# Nanobody mutants against a thiol-disulfide isomerase or thioredoxin

Target, a thiol-disulfide isomerase or thioredoxin: MRGYDRRTFLTATGAAVTALSGCTQLPGSRDGPGASGDGDAGTGDGAQTLDTLDVGGSPGETMAVVPDGTVTLLDFFATYCAPCKPQMAELREVRSAFPDVHMLSITWERDAATVRSFWREYDGTWPVAMDPEVETGPVYDVRALPTMLVVDADGAETWRHKGLAAAATIETELEAARQ

Starting nanobody binder: QVQLQESGGGLVQAGGSLRLSCAASGTVSIFFTMGWYRQAPGKEREFVATIALYGSADYADSVKGRFTISRDNAKNTVYLQMNSLKPEDTAVYYCAAGQMEGVDEPVRNEEDYEYWGQGTQVTVSS

The two are predicted to dock like this:
Amino acid sequence: MRGYDRRTFLTATGAAVTALSGCTQLPGSRDGPGASGDGDAGTGDGAQTLDTLDVGGSPGETMAVVPDGTVTLLDFFATYCAPCKPQMAELREVRSAFPDVHMLSITWERDAATVRSFWREYDGTWPVAMDPEVETGPVYDVRALPTMLVVDADGAETWRHKGLAAAATIETELEAARQ
Amino acid sequence: QVQLQESGGGLVQAGGSLRLSCAASGTVSIFFTMGWYRQAPGKEREFVATIALYGSADYADSVKGRFTISRDNAKNTVYLQMNSLKPEDTAVYYCAAGQMEGVDEPVRNEEDYEYWGQGTQVTVSS
Repeated sequence: MRGYDRRTFLTATGAAVTALSGCTQLPGSRDGPGASGDGDAGTGDGAQTLDTLDVGGSPGETMAVVPDGTVTLLDFFATYCAPCKPQMAELREVRSAFPDVHMLSITWERDAATVRSFWREYDGTWPVAMDPEVETGPVYDVRALPTMLVVDADGAETWRHKGLAAAATIETELEAARQ
Repeated sequence: QVQLQESGGGLVQAGGSLRLSCAASGTVSIFFTMGWYRQAPGKEREFVATIALYGSADYADSVKGRFTISRDNAKNTVYLQMNSLKPEDTAVYYCAAGQMEGVDEPVRNEEDYEYWGQGTQVTVSS
């Protein structure tokens, strides 16, 4: 019995059809600033943002999840996820090799102290953000942890991987996305 | 440490309604699957309903159309709305949660639920 593809992005976007076509189904709420202020439609509003924690190499700033004009590596993880622990060493190598890539780890966990401790313990040298309302999950169709995505400068997903990924594999996909 | 705390049980006449709530607390704050099981005296614990992280739900045949499961991810809370209650619904209702399966598809297998509440009594009188 395989139910996984019955509502990939369509059911998650069934009522909100645009969730998987980019960032538009994030609550680009009325209270979010529009560029013009007259509508909820959102050039800048369409970009989902998350607050990062101030820990290790994470700056404690609000960051776009997928900014325009740059290659992005998203890492969806949890601190209790066994393969997420060795994944940290691979991602440190990627951060060092690709300092110009927009790199962001996202957890849906609610306890910032637990996430900060994980970043300290496993030496996180890049930004980490929390999304306790799980708003990013359906948008990026994340079905397991860890899951990584590479998104190119035009906003197209070029690679997706479930489970532990070697740094060399990730670096190959980042290089391909730069082309 | 994770704790699951059920509430909303009680005594109700047949045909009545109850709403169960279960709040999860502790340092682990995300659960993929959350669900309800029940156990009547002298019987084995049985599946009632489950809901995946993204909202897909599944129900035991005996409760379909009468019970509705829902969840609030920001509050880490699951609810069971029980309508048209029958005496055979009398049981201790247990909240259960798992972290490894059930992002998108409902999970019925008890082995996928790592955490269990203490239970709340629901009694339906004739």

All structures and outcomes here came from computational prediction, not from measurement.

## Tyr54 to Phe and Gln99 to Asn

The first mutant changed binder Tyr54 to Phe in CDR2 and Gln99 to Asn in CDR3, and came out behind the starting design in the prediction. Tyr54 had lain against target Gly137, Pro138 and Val142, hydrogen bonding to the backbone of Gly137 and Val142, while Gln99 had rested on target Tyr80. Phe lacks the hydroxyl and Asn has a shorter reach, so either loss could have mattered. The mutant could not be placed reliably, and the start remained the running best.

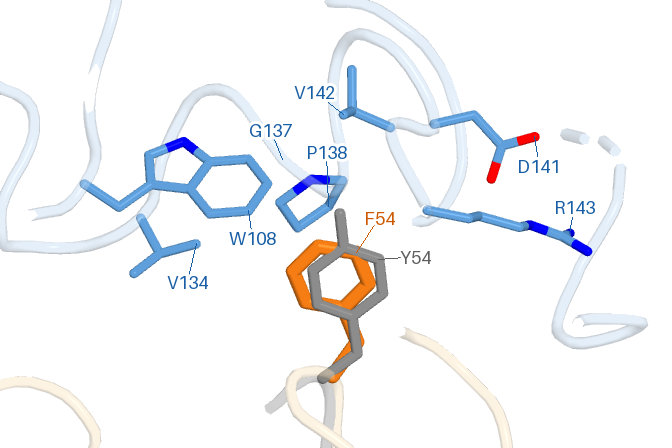
Binder Tyr54 to Phe, with the old side chain gray, the new one orange, and target residues including Gly137, Pro138 and Val142 blue. Throughout, dashed lines are the polar contacts of just the one model drawn; the text counts only contacts that most of the models share.

## Glu105 to Gln and Pro106 to Tyr

Changing Glu105 to Gln and Pro106 to Tyr in the binder's CDR3 also put the mutant behind. Neither original residue had made steady contact, and no dependable binding geometry emerged, so contacts did not explain the result. Removing the rigid proline may have altered the loop.

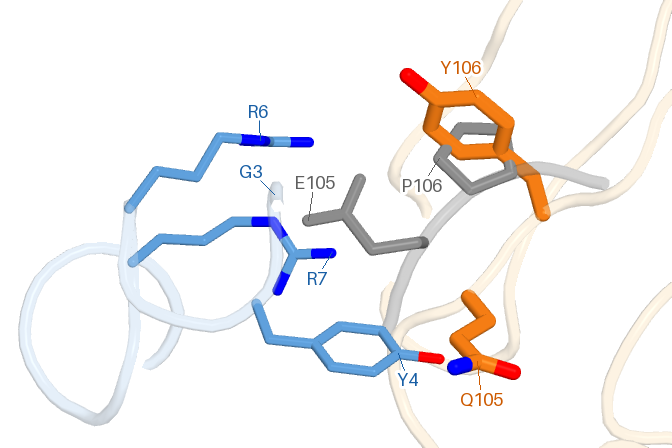
Binder Glu105 to Gln and Pro106 to Tyr, overlaid on the earlier pose, with target Tyr4, Arg6 and Arg7.

## Phe32 to Leu

With Phe32 to Leu in CDR1, the binder fell behind the running best. The ring had packed against target Trp108 and Leu145. Leucine is hydrophobic but smaller and not aromatic, and perhaps covered this patch less well, although its placement was uncertain.

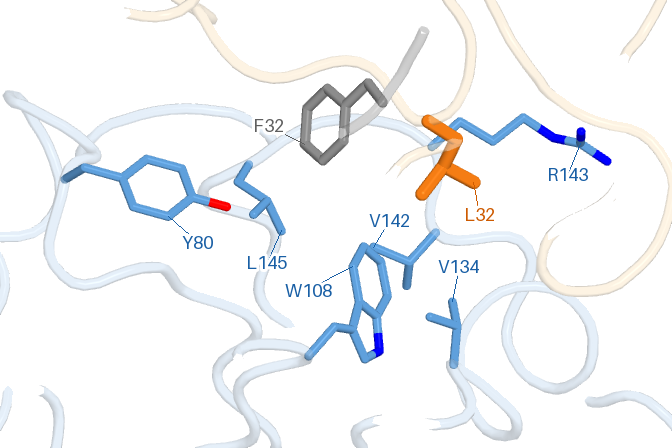
Binder Phe32 to Leu, with target Tyr80, Trp108 and Leu145.

## Val28 to Asn

The binder's CDR1 mutation Val28 to Asn came out about level in the prediction and was not kept. Valine had had no steady partner, whereas the new amide lay against target Glu109 and Asp111 and hydrogen bonded to Glu109 and the backbone of Arg110 and Asp111. The binder shifted, however, and its Gln99 left target Tyr80. That loss, or the cost of stripping water from polar groups, may have offset the new bonds.

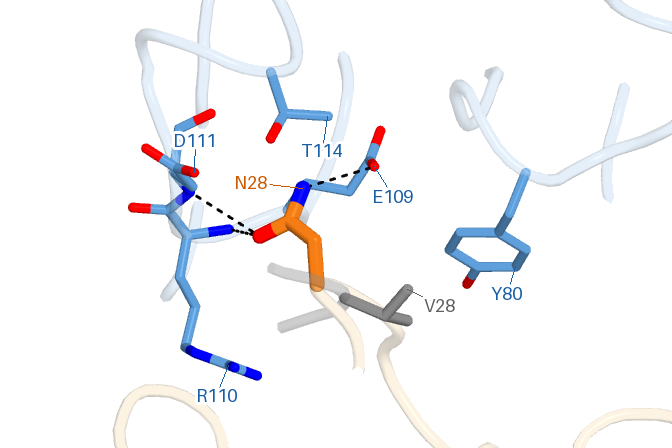
Binder Val28 to Asn, with target Glu109, Arg110 and Asp111.

## Val28 to Asn and Ser29 to Thr

Combining Val28 to Asn with Ser29 to Thr in CDR1 put the binder far ahead in the prediction, and this mutant became the running best. Asn28 made the same contacts as in the preceding mutant. Ser29 had leaned on target Arg110 and bonded to its backbone; Thr29 bonded to that residue through its own backbone, as binder Thr27 now did too. The shifted pose also brought binder Asp72 near the like charge of target Glu133 and parted binder Gln99 from target Tyr80.

Since Asn28 alone had made little difference, Thr29 accounted for the gain in this background. Its branched side chain may have steadied the loop for backbone hydrogen bonding.

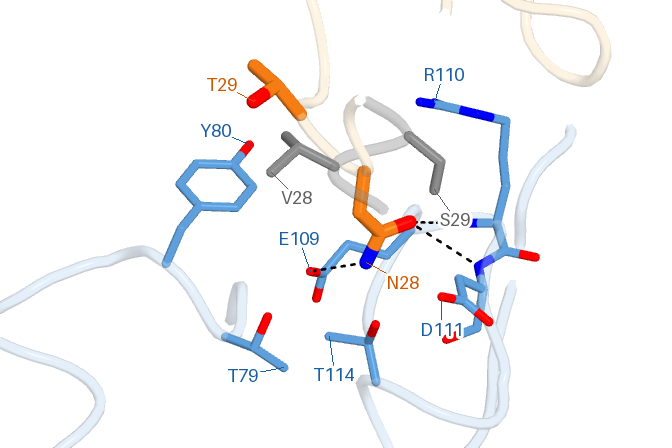
Binder Val28 to Asn and Ser29 to Thr, with target Tyr80, Glu109, Arg110 and Asp111.

## Thr27 to Arg and Tyr54 to Phe

A binder carrying Thr27 to Arg in CDR1 and Tyr54 to Phe in CDR2 came out far behind the new running best. Thr27 had bonded through its backbone to target Arg110. Tyr54 had packed against target Val134, Gly137, Pro138 and Val142 while bonding to the backbone there. The missing hydroxyl was again a plausible cause, but the complex was poorly defined and the mutations could not be separated.

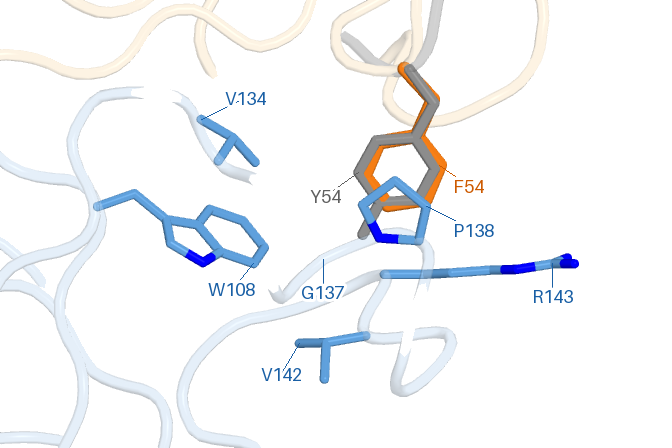
Binder Tyr54 to Phe, with target Val134, Gly137, Pro138 and Val142.

## Asn28 to Thr and Tyr54 to Thr

Mutating binder Asn28 to Thr and Tyr54 to Thr left the design far behind, with no trustworthy placement. Threonine has a hydroxyl, but at position 54 it was probably too short to reach the backbone of target Gly137 and Val142. At position 28 it lacked the amide that had engaged the target loop from Glu109 to Asp111.

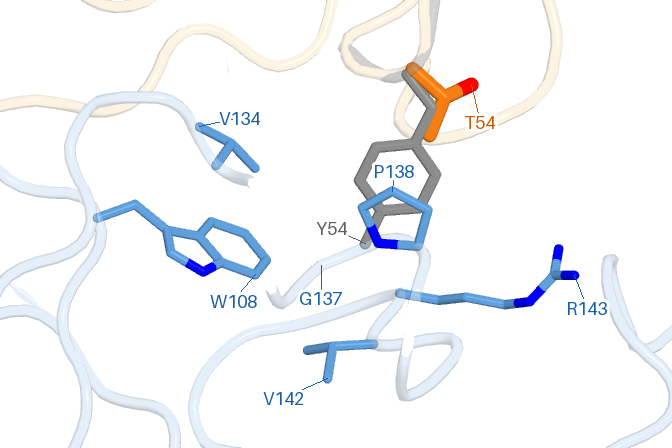
Binder Tyr54 to Thr, overlaid on the earlier pose, with target Gly137, Pro138 and Val142.

## Leu53 to Met and Asp104 to Ser

The prediction placed a binder with Leu53 to Met in CDR2 and Asp104 to Ser in CDR3 far behind. Leu53 had nestled against target Trp108 and Val134, and Asp104 had formed a salt bridge with target Arg143, though close to the like-charged Asp141. The new contacts were unresolved. Methionine's flexibility, the lost charge, or both could have been responsible.

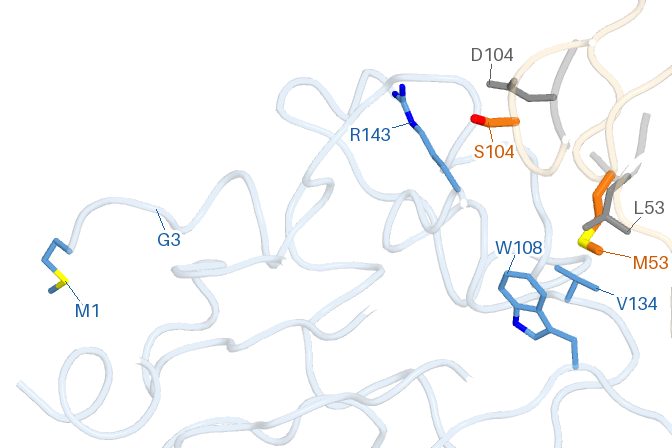
Binder Leu53 to Met and Asp104 to Ser, with target Trp108, Val134 and Arg143.

## Leu53 to Val and Glu105 to Asp

Binder Leu53 to Val, paired with Glu105 to Asp in CDR3, likewise came out far behind and gave no reliable pose. Glu105 had had no steady contact, so the likelier cause was valine's shorter reach toward target Trp108 and Val134, though this pair could not establish it.

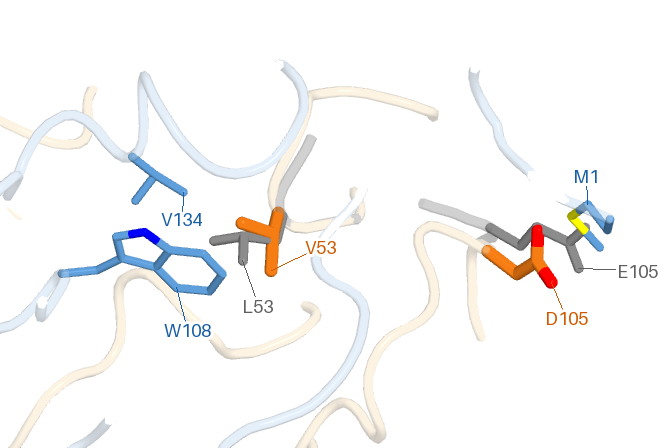
Binder Leu53 to Val and Glu105 to Asp, overlaid on the earlier pose, with target Trp108 and Val134.

## Leu53 to Tyr

On its own, Leu53 to Tyr sent the binder far behind the running best. No convincing complex was predicted. A large, rigid ring with a polar tip presumably fitted poorly where leucine had met target Trp108 and Val134.

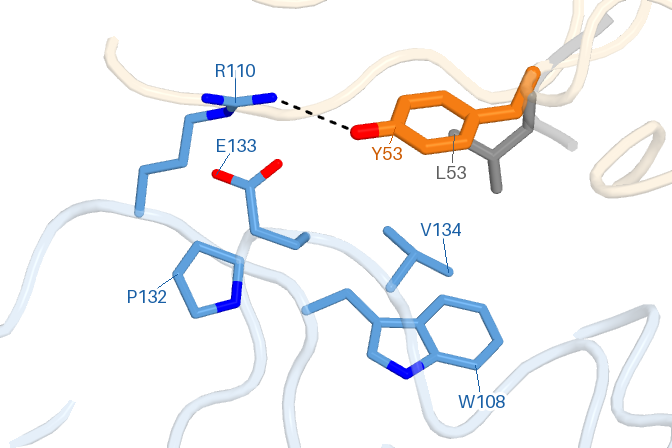
Binder Leu53 to Tyr, with target Trp108, Glu133 and Val134.

## Leu53 to Ile

The binder mutation Leu53 to Ile came out far behind in the prediction. Isoleucine still touched target Trp108 and Val134, and in the shifted pose binder Phe32 gained packing against Trp108. The contacts therefore did not explain the setback. Branching closer to the backbone may have spoiled the fit despite an unchanged volume.

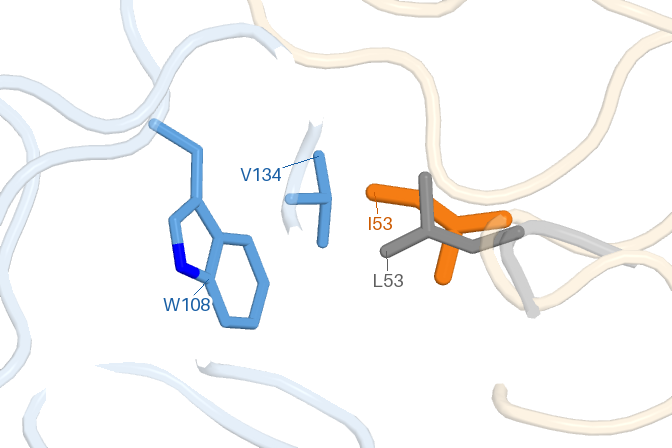
Binder Leu53 to Ile, with target Trp108 and Val134.

## Thr27 to Ala and Leu53 to Phe

The mutant with binder Thr27 to Ala and Leu53 to Phe finished far behind, its position on the target uncertain. Alanine could in principle have kept the backbone bond to target Arg110. The earlier tyrosine result suggested that a ring at position 53 sat badly against target Trp108 and Val134, but either mutation could have contributed.

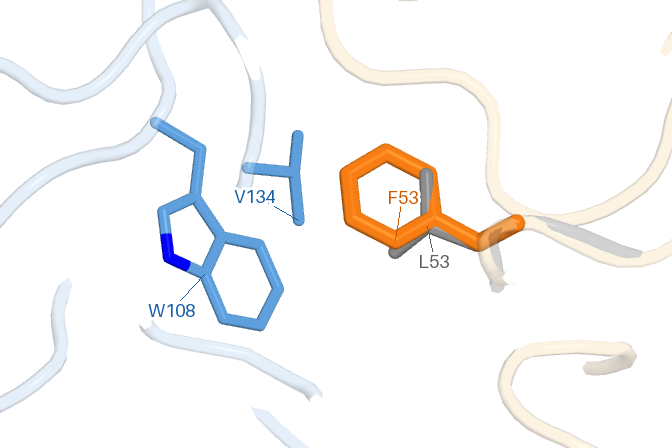
Binder Leu53 to Phe, overlaid on the earlier pose, with target Trp108 and Val134.

## Asn28 to Tyr and Tyr54 to Leu

Together, Asn28 to Tyr and Tyr54 to Leu dropped the binder far behind. It adopted a different pose, with Tyr28 against target Pro83 and Gly163 instead of the Glu109 loop. Leu54 retained only the contact with target Val134. Both positions had lost their hydrogen bonds, which had probably helped to orient the binder.

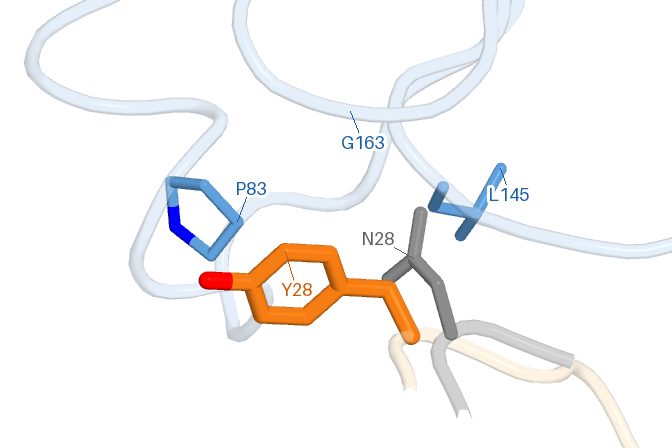
Binder Asn28 to Tyr, with the old binder overlaid on the new pose, beside target Pro83, Leu145 and Gly163.

## Leu53 to Gln

Changing binder Leu53 to Gln gave a mutant far behind the running best. It could not be docked with confidence. A polar amide was probably a poor partner for the nonpolar surfaces of target Trp108 and Val134 that leucine had covered.

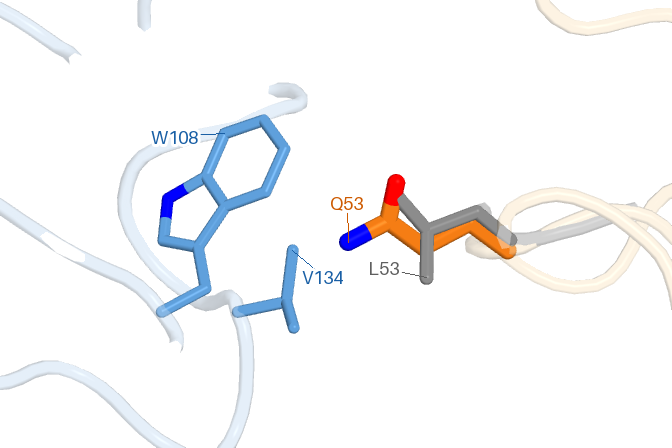
Binder Leu53 to Gln, overlaid on the earlier pose, with target Trp108 and Val134.

## Thr27 to Arg

Alone, the binder's CDR1 mutation Thr27 to Arg came out behind in the prediction. The pose shifted, and the backbone hydrogen bond to target Arg110 gave way to a glancing contact, perhaps because the arginines repelled each other. The setback was smaller than when Tyr54 to Phe had accompanied it, supporting a role for the tyrosine hydroxyl.

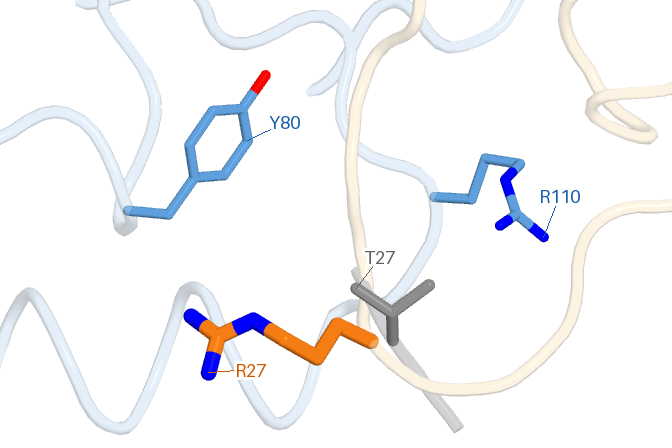
Binder Thr27 to Arg, with target Tyr80 and Arg110.

## Ala52 to Gly

Ala52 to Gly in CDR2 brought the binder out ahead and was carried into the running best. Neither residue made steady contact with the target, but the pose shifted. Binder Val103 gained a backbone-to-backbone hydrogen bond with target Arg143 and packing against Ala144, while binder Asp104 lost its salt bridge to Arg143. The benefit thus seemed indirect: removing a methyl group may have let the loops settle differently.

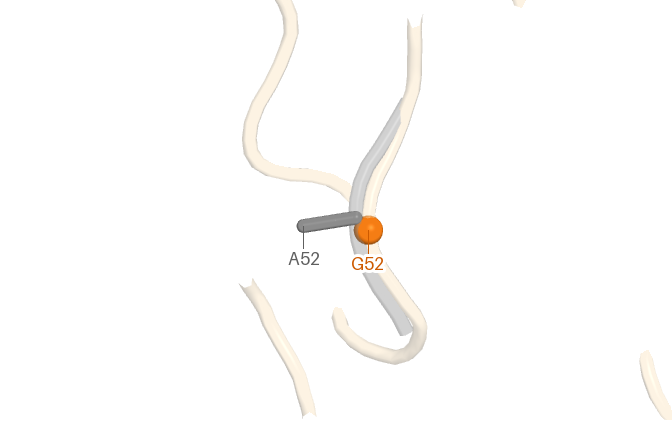
Binder Ala52 to Gly, with the old binder overlaid on the new pose and no target residue near enough to draw.

## Gly102 to Glu and Glu105 to Leu

The binder's CDR3 mutations Gly102 to Glu and Glu105 to Leu came out ahead in the prediction, and both were kept. Gly102 had only grazed target Arg143, and in the shifted pose Glu102 merely brushed target Gly14 and Arg143. Position 105 had no steady contact before or after. Attraction between glutamate and arginine may have helped, but these sparse contacts did not explain the gain or assign it to either mutation.

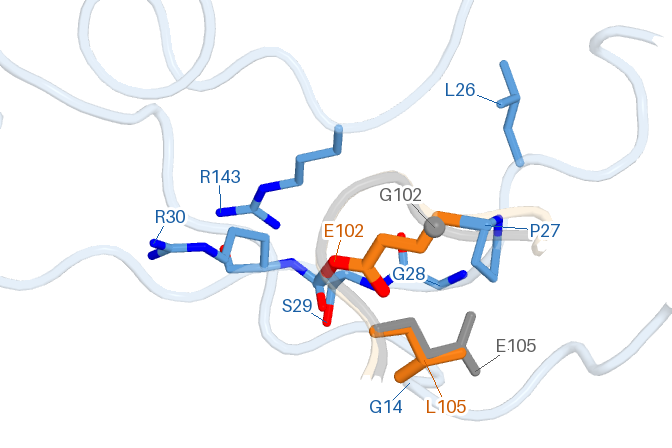
Binder Gly102 to Glu and Glu105 to Leu, with the old binder overlaid on the new pose, and target residues including Gly14 and Arg143.

## The overall best and what the predictions favored

The best design carried Val28 to Asn, Ser29 to Thr, Ala52 to Gly, Gly102 to Glu and Glu105 to Leu. It came out far ahead of the start, with a confidently predicted interface.

Final binder: QVQLQESGGGLVQAGGSLRLSCAASGTNTIFFTMGWYRQAPGKEREFVATIGLYGSADYADSVKGRFTISRDNAKNTVYLQMNSLKPEDTAVYYCAAGQMEEVDLPVRNEEDYEYWGQGTQVTVSS

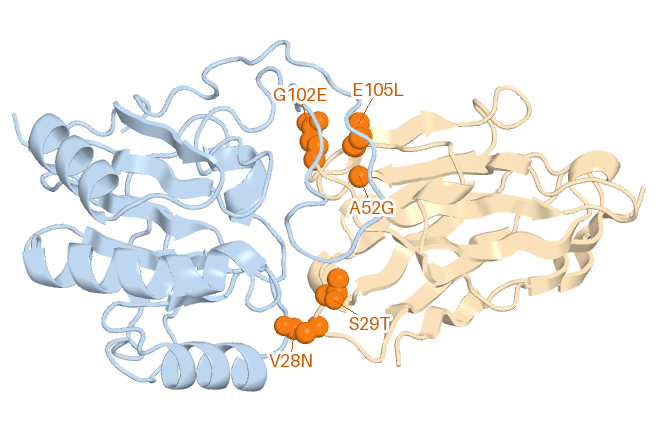
The whole final complex, with the target pale blue, the binder pale orange, and side chains that differ from the start as orange spheres.

In CDR2, the predictions favored a precise hydrophobic fit. Binder Leu53 sat against target Trp108 and Val134, and every mutant with a smaller, aromatic, polar or differently shaped residue there fell far behind. Binder Tyr54 combined ring packing with hydrogen bonds to the backbone of target Gly137 and Val142. Mutants lacking it always lost ground, although it was never changed alone.

In CDR1, they favored the amide of Asn28 together with Thr29, facing the target loop from Glu109 to Asp111, with binder Thr27 and Thr29 bonding through their backbones to target Arg110. Binder Ile30 added hydrophobic packing on target Tyr80 and Trp108, and binder Phe32 on target Leu145. Arginine at position 27 and leucine at position 32 were disfavored.

Finally, they favored glycine at binder position 52, which came with binder Val103 bonding to the backbone of target Arg143 even as a salt bridge was lost, and Glu102 with Leu105 as a pair. Overall, the predictions favored closely fitted nonpolar side chains around target Trp108 and Val134, flanked by backbone hydrogen bonds, and argued against even conservative replacements at binder positions 53 and 54.